Scientist: This site on YabP, a sporulation protein from Bacillota, mixes greasy side chains with asparagines, acids and strand backbone. How can an antibody Fv cover the greasy parts while still giving the polar groups hydrogen-bond partners?

The target is: MNDDLANLGQNIILEDRSKLSISGVEQVDNFNENTISLGTVRGGITIKGEDLNISKLNLEDGNVIIDGTINSITYINKEATGGKGGGFLGKMFK

The starting heavy chain (HC) and light chain (LC), each numbered sequentially, are: VH: DVQLQESGPSLVKPSQTLSLTCSVTGDSITSGAWSWIRKFPGNRLEYMGYVLSDRQPDYNPSLKSRISITRDTSKNQYYLDLNSVTTEDTATYYCANYQLRYWGQGTLVTVSA VL: DIVLTQSPATLSVTPGNSVSLSCRASQSIENLLHWYQQKSHESPRLLIKAASTLLSGIPSRFSGSGSGTDFTLSINSVETEDFGMYFCQQNLENIRTFGGGTKLEIK

Folding the sequences together gives this model.
């Protein structure tokens, strides 16, 4: 568990539907032009879009910047991803 | 724009570790994932794996017991180590960015006794 | 495990004629297919991303189509500089895979 990142809270800032900044990021799971999946201190986040790219990633600060056309940003509860319960351990979807 | 350049030995003996460096200029290696790819004699391309900024690389399952991809953000470099090589590891090795848009020139590594 | 099958393995063409190269995926990969050209002693060059998006600087005689499992790279009026190897590559899974290639050669 990353207590320092969780204590800072989480911000999501979307500018012009083309630049997405997210804090509290602990890992990057799925990563292509259509889908980026993140593990964060507030649960999994799936970003859907077009021409997506991670332009900045600093996991010491937990900050990620994503460029591209953003179609949706969806939180996923930890328990929904595995069906087994327990802690958040990594990848949230396929 | 972004430029990548491979460096390392061109000849490695069987059972040794193949070690290569990719130097990146024109962008920070914190801007995504960075890959190693190799091309065998006969023109078959194999994606070996990538490293993301958290030092959690992901590897081709066929290599996972032998491969390590690491990075040094202060030098803007990332590295390939391939353990226990055989002559079947003879290939041209490329570094490339996540989108596989920017590639190094490639370096031929021959594994031979 | 996503397998990409390219056909034909070799395609002989007279400059000025048009050609189509096929790439078939063993399962749906959405539009996440990229096309590369590789000439002798050069690095692969990205031509088409996301099945149909032509990269800046690539001649307009190149085009891509398809989605799901069946994809095509088309070259209208082949020029002598176009001869070489062509590879498709899937971008659905983080560990990429490449097709076996199509060699485009002068007839």

Colleague: Every structure and binding outcome here is computed rather than measured. At the start, HC A33 and Y98 rest against target F31, and HC L52 against V28 and L57. The LC hydrogen-bonds along target N32, E33 and N34, and LC K49 forms a salt bridge with D51.

Scientist: How does R to F at LC position 96 change affinity?

Colleague: It probably leaves it unchanged. The arginine only grazes target F31, and phenylalanine finds no lasting contact. LC H34 loses its hydrogen bond to E33 at no apparent cost. The starting design remains the incumbent.

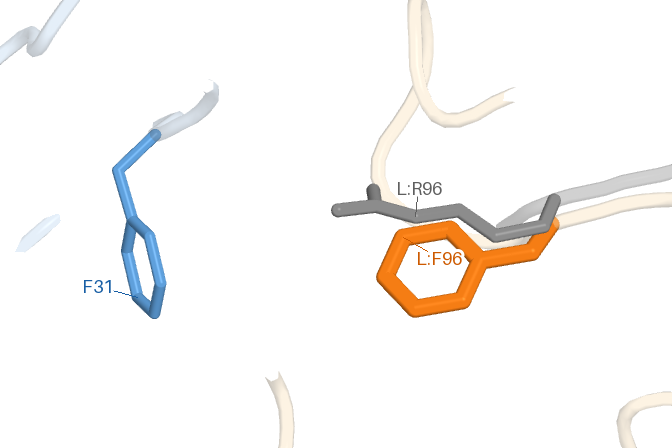
R to F at LC position 96 beside target F31, with the old side chain gray, the new one orange and target residues blue. Here and below, any dashes link polar atoms that lie close in one sampled model; the description keeps to bonds found in a majority of the models.

Scientist: What does L to Y at LC position 32 do to complex formation?

Colleague: It is predicted to disfavour it strongly. Leucine nestles against target N32, E33 and N34, whereas tyrosine misses E33. The pose shifts, and despite new HC contacts, LC E30 and N31 lose their hydrogen bonds to N34. The ring may be too bulky for this loop.

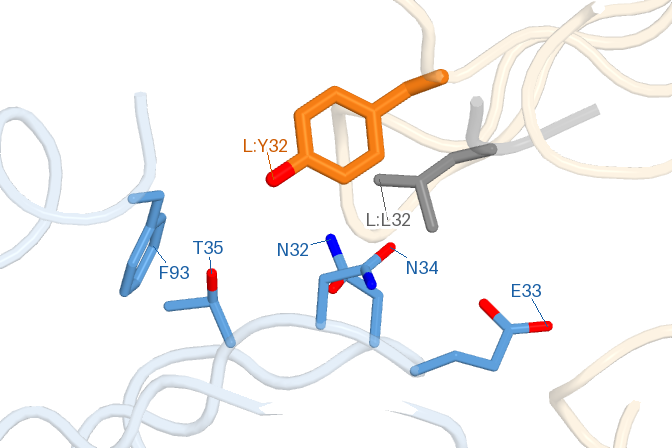
L to Y at LC position 32, with target N32, E33, N34 and T35.

Scientist: Does Y to N at HC position 98 make a better or a worse binder?

Colleague: A better one, by prediction, and it becomes the incumbent. Tyrosine lies against target F31 and bonds to its backbone, while asparagine bonds to N53 instead. HC Y50 and LC N94 now pack against F31, and LC R96 bonds to its backbone, though LC N91 loses a bond to N32. Removing the ring plausibly lets these neighbours close in.

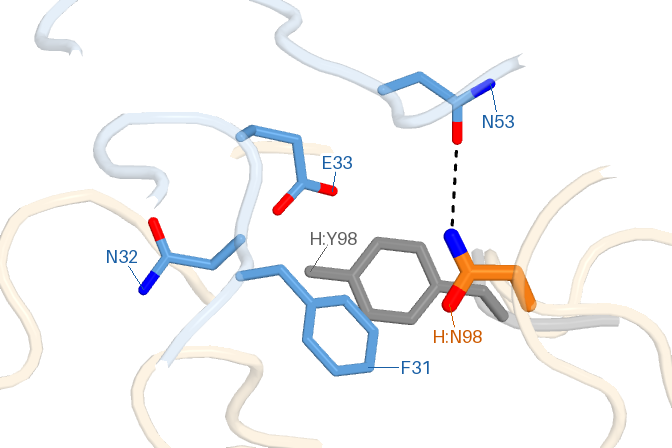
Y to N at HC position 98, with target F31, N32, E33 and N53.

Scientist: With N to L at LC position 31, is affinity gained or lost against the incumbent?

Colleague: The model has it losing affinity. Asparagine hydrogen-bonds to target N34, which leucine's side chain cannot do, and LC E30 lets go of N34 too. New bonds to I54 and N32 apparently do not compensate.

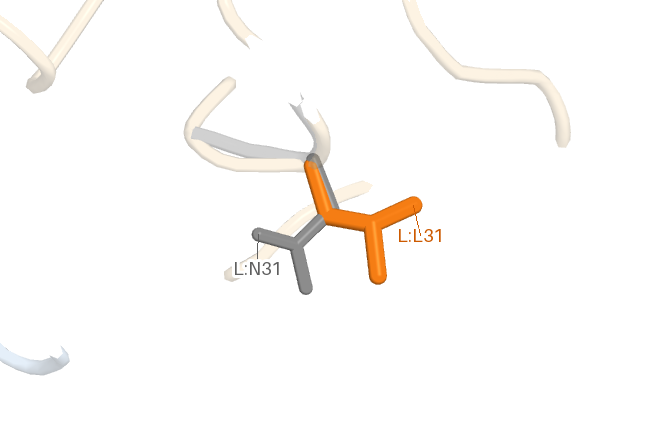
N to L at LC position 31, with the old binder laid onto the new pose and no target residue close enough to draw.

Scientist: Is L to F at LC position 32 a gain or a loss?

Colleague: A large predicted loss. Like tyrosine, phenylalanine keeps target N32 and N34 but misses E33, and LC E30 and N31 again lose their bonds to N34. This ring has no hydroxyl, so aromatic bulk looks like the shared problem.

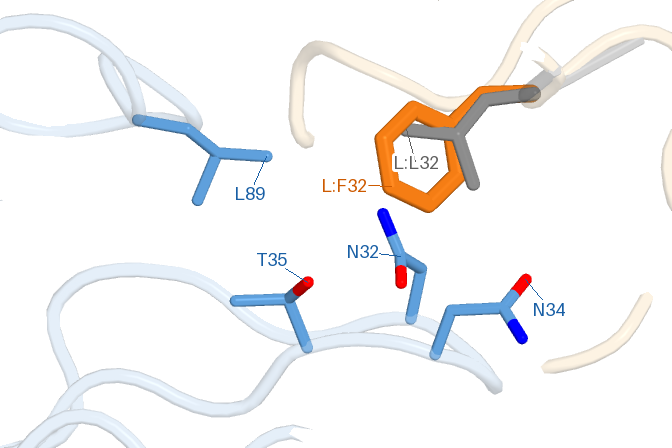
L to F at LC position 32, with the old binder laid onto the new pose, near target N32, N34 and T35.

Scientist: How does R to K at HC position 101 affect affinity?

Colleague: It probably makes no difference. Neither residue holds a contact with the target, and the charge is preserved. The incumbent stays.

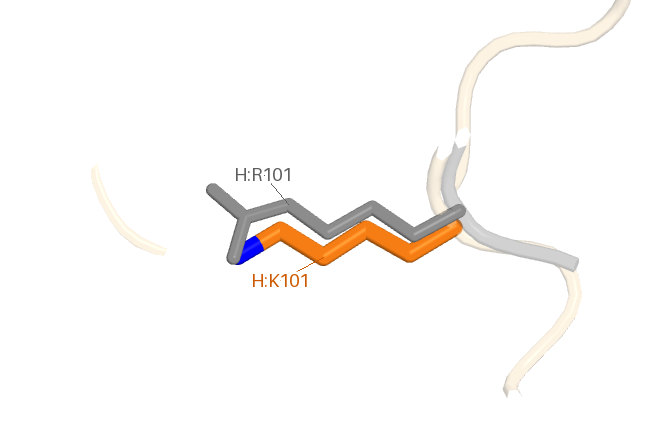
R to K at HC position 101, with no target residue close enough to draw.

Scientist: What happens to complex formation with D to L at HC position 54 plus L to G at LC position 92?

Colleague: It is predicted to be disfavoured. The aspartate has no stable contact, while the new leucine meets target V25 and L59 and pairs backbones with V28. But glycine drops the backbone bond that LC L92 makes to N32, the pose moves, and HC Q56 leaves Q27 and V28. Either edit could be responsible.

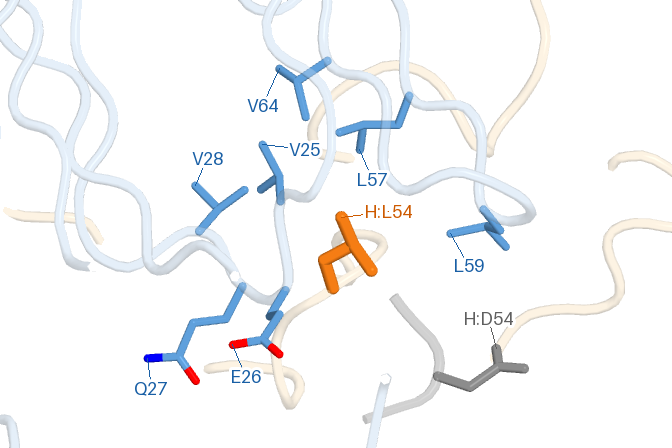
D to L at HC position 54, with the old binder laid onto the new pose, near target V25, V28 and L59.

Scientist: Is the binder better or worse with L to F at HC position 52 and D to L at HC position 58?

Colleague: Much worse, in the prediction. In the incumbent, HC L52 touches target V28 and L57, and HC D58 has no regular partner. The variant yields no reliable pose, so contacts cannot explain the result or separate the edits.

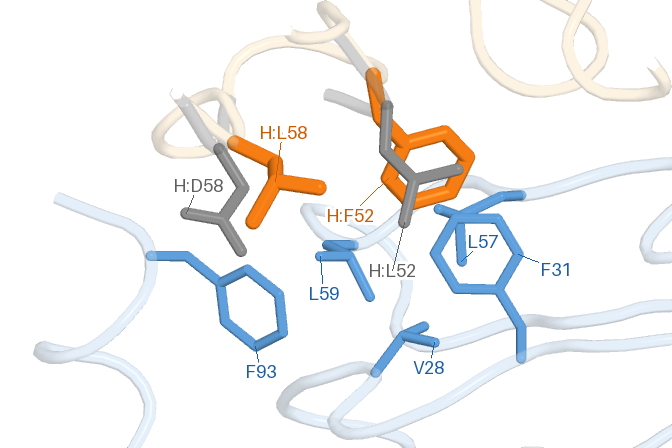
L to F at HC position 52 and D to L at HC position 58, laid onto the earlier pose, near target V28, F31, L57 and L59.

Scientist: Does Y to L at HC position 50 with L to Y at LC position 92 gain or lose affinity?

Colleague: It is predicted to gain, and both edits enter the incumbent. HC L50 still packs against target F31, and LC Y92 makes backbone bonds to N30 as well as N32. The pose shifts: HC G32 pairs backbones with S55, HC L52 trades V28 for F31 and I54, and HC Q56 releases Q27 and V28. The smaller side chain may let the HC settle closer, but neither edit is tested alone.

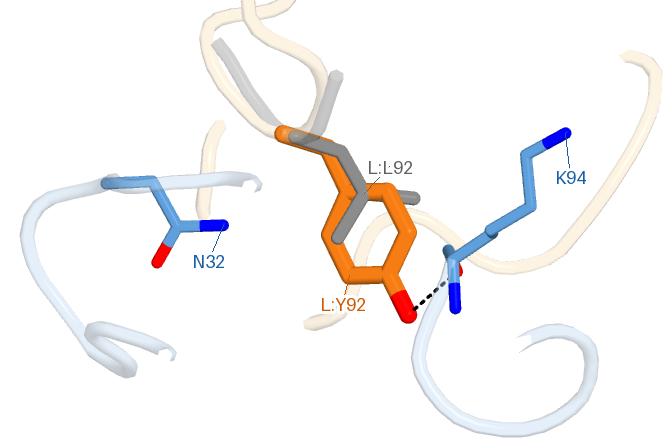
L to Y at LC position 92, with target N32 and K94.

Scientist: Is D to G at HC position 54 with H to I at LC position 34 a gain or a loss?

Colleague: A heavy loss, as modelled. In the new pose, HC D54 lies against target N58 and L59 and bonds to the backbone of L59 and E60. Glycine merely brushes L59, and HC S53 loses hold of L57. The LC histidine hardly reaches E33, and isoleucine makes no steady contact. I suspect the HC edit, though the pair cannot establish that.

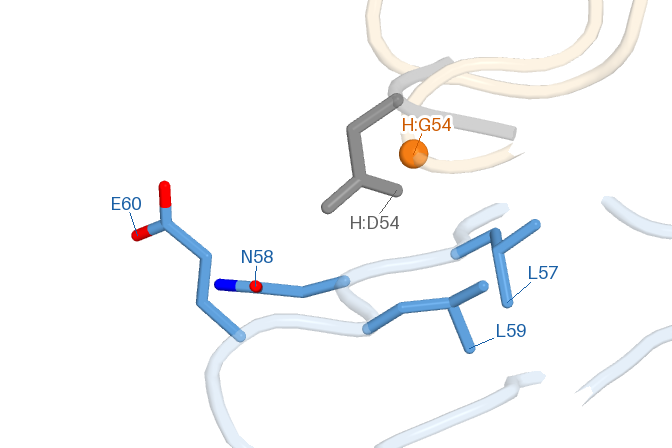
D to G at HC position 54, with target L57, N58, L59 and E60.

Scientist: How do S to D at HC position 53 and Q to N at HC position 99 change affinity?

Colleague: They probably lower it sharply. Serine bonds to the backbone of target L57. Aspartate bonds to that of L59 instead, while HC D54 loses that bond and HC G32 parts from S55. The adjacent acids may compete for one site. HC position 99 makes only glancing contacts either way, but its share is unresolved.

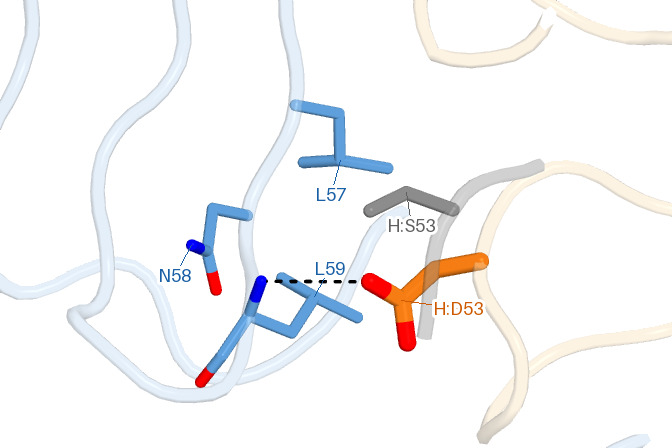
S to D at HC position 53, with the old binder laid onto the new pose, near target L57, N58 and L59.

Scientist: What is the outlook for the complex with L to N at HC position 52 and S to Y at HC position 53?

Colleague: Its formation is predicted to be strongly disfavoured. Asparagine abandons the leucine's contacts with target F31, I54 and L57. Tyrosine covers V28, I54 and L57 but lacks the serine's hydrogen bond. The pose moves, and bonds to the S55 and L59 backbone go. Replacement packing seems insufficient to hold the loop in place.

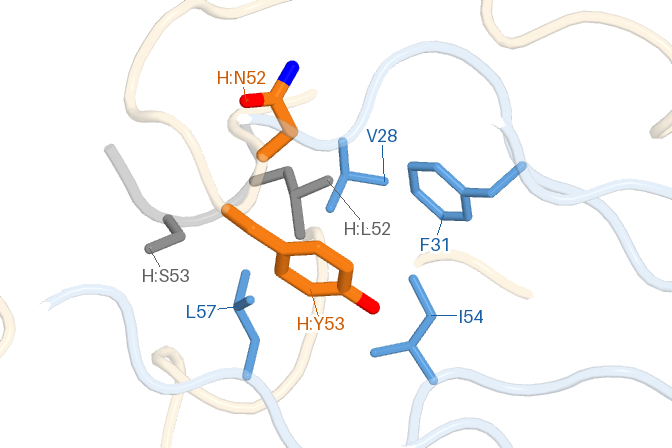
L to N at HC position 52 and S to Y at HC position 53, with the old binder laid onto the new pose, near target V28, F31, I54 and L57.

Scientist: Does R to K at HC position 55 give a better or a worse binder?

Colleague: A worse one is expected. Arginine bonds to the backbone of target V28 and D29 and lies against V28, L57 and L59. Lysine sustains none of this, and bonds to S55 and E60 also lapse. The charge is the same, so arginine's flat group with its several hydrogen-bond donors probably matters.

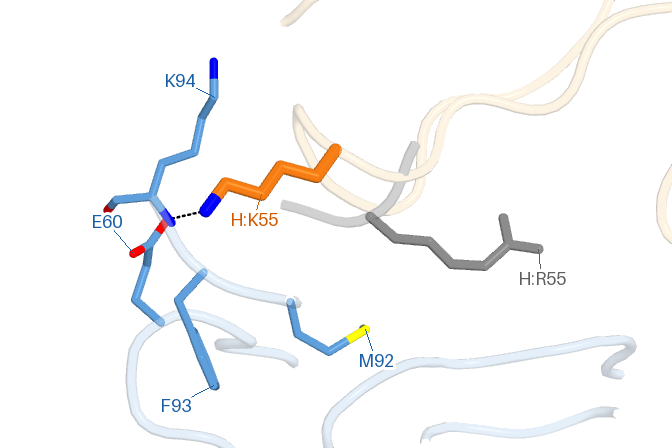
R to K at HC position 55, with the old binder laid onto the new pose, near target E60, M92, F93 and K94.

Scientist: Does Y to H at LC position 92 gain or lose affinity?

Colleague: Neither; predicted affinity is conserved, and the incumbent keeps tyrosine. Both residues bond to target N30 and N32 through their own backbone, which may explain why the rings are interchangeable.

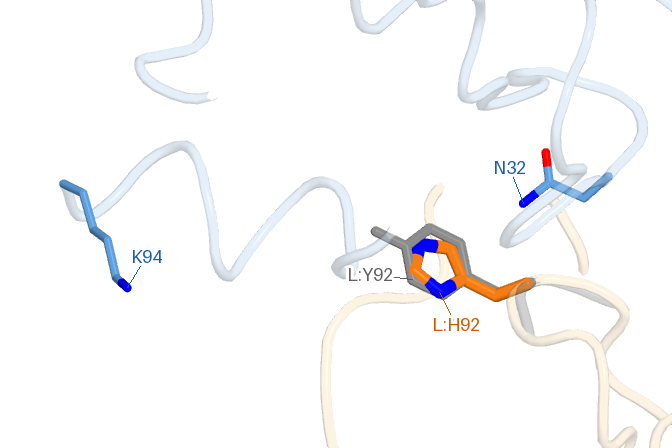
Y to H at LC position 92, with target N32 and K94.

Scientist: Is R to K at LC position 96 a gain or a loss?

Colleague: Seemingly a wash in the model, so arginine stays. In this pose it only skims target F31, and lysine has no persistent contact, so little is given up.

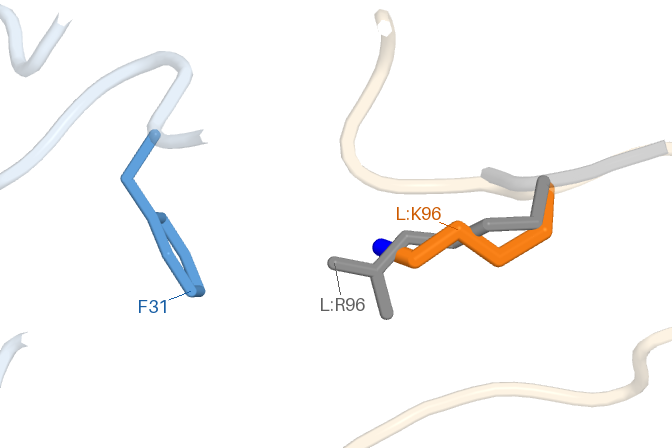
R to K at LC position 96, beside target F31.

Scientist: How does L to Q at HC position 52 change affinity?

Colleague: It probably lowers it greatly. Leucine sits among target F31, I54 and L57, and with glutamine no dependable pose emerges. I infer that a polar amide suits that greasy cluster poorly.

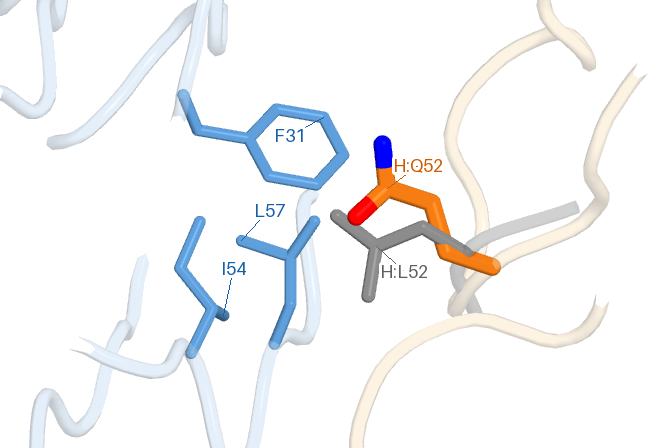
L to Q at HC position 52, laid onto the earlier pose, near target F31, I54 and L57.

Scientist: What does D to W at HC position 54 do to complex formation?

Colleague: It is predicted to disfavour it severely. Tryptophan gives up the aspartate's bonds to the target L59 and E60 backbone and scarcely reaches E60. Neighbouring contacts with I54, S55 and L57 go too. A small hydrogen-bond acceptor appears to fit this turn far better than a large ring.

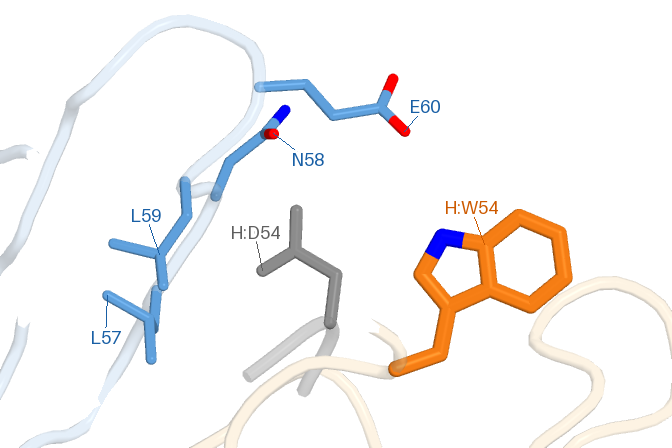
D to W at HC position 54, with target L57, N58, L59 and E60.

Scientist: Is the binder better or worse with L to I at HC position 52 and N to T at LC position 31?

Colleague: Worse, according to the prediction. Isoleucine retains target F31, I54 and L57, while threonine loses the asparagine's hydrogen bond to N34. That echoes leucine at LC position 31, although isoleucine's different branching could also contribute.

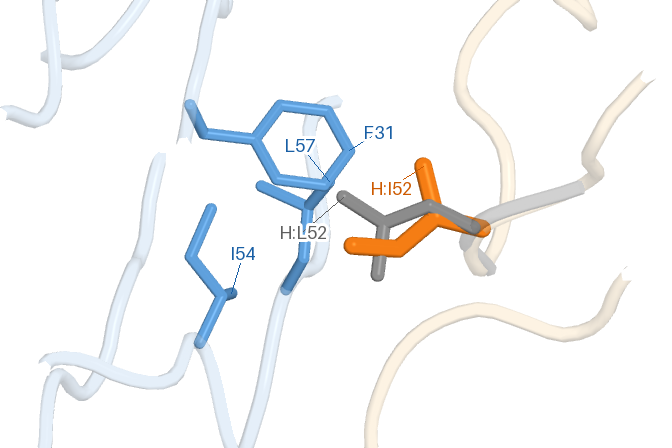
L to I at HC position 52, with target F31, I54 and L57.

Scientist: Which design comes out best overall?

Colleague: The incumbent, with Y to L at HC position 50, Y to N at HC position 98 and L to Y at LC position 92. It is predicted to bind far better than the start, with a confidently modelled interface.

Its sequence is: VH: DVQLQESGPSLVKPSQTLSLTCSVTGDSITSGAWSWIRKFPGNRLEYMGLVLSDRQPDYNPSLKSRISITRDTSKNQYYLDLNSVTTEDTATYYCANNQLRYWGQGTLVTVSA VL: DIVLTQSPATLSVTPGNSVSLSCRASQSIENLLHWYQQKSHESPRLLIKAASTLLSGIPSRFSGSGSGTDFTLSINSVETEDFGMYFCQQNYENIRTFGGGTKLEIK

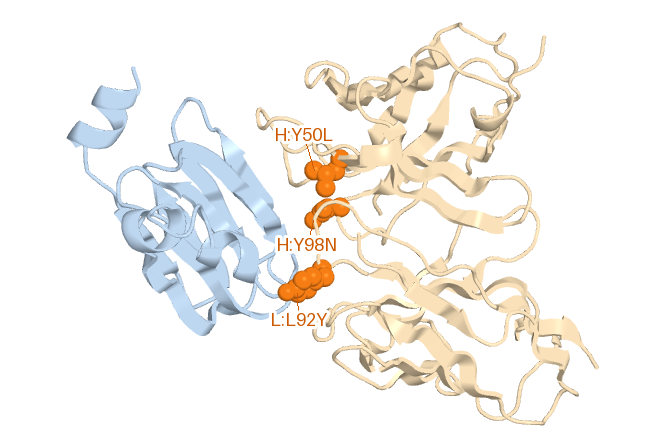
The whole final complex, with the target pale blue, the binder pale orange and side chains that differ from the start as orange spheres.

Scientist: What does this target want from a binder?

Colleague: The predictions favour compact hydrophobic side chains on its greasy patch: HC A33 and L50 against target F31, and HC L52 among F31, I54 and L57, with the smaller asparagine replacing tyrosine at HC position 98. Around the patch, they favour hydrogen bonds to target backbone from HC G32, the small HC S53, the acidic HC D54 and the arginine at HC position 55.

On the LC, they favour leucine at position 32 against the target's N32 to N34 stretch, with LC E30 and N31 bonding to N34. LC N91, N94 and K49 add polar contacts, though no edit tests them. LC position 92 bonds through its backbone and accepts tyrosine or histidine, while LC position 96 and HC position 101 tolerate the swaps tried.

The predictions argue against aromatics at LC position 32, losing the amide at LC position 31, polar residues at HC position 52, tryptophan at HC position 54 and lysine at HC position 55.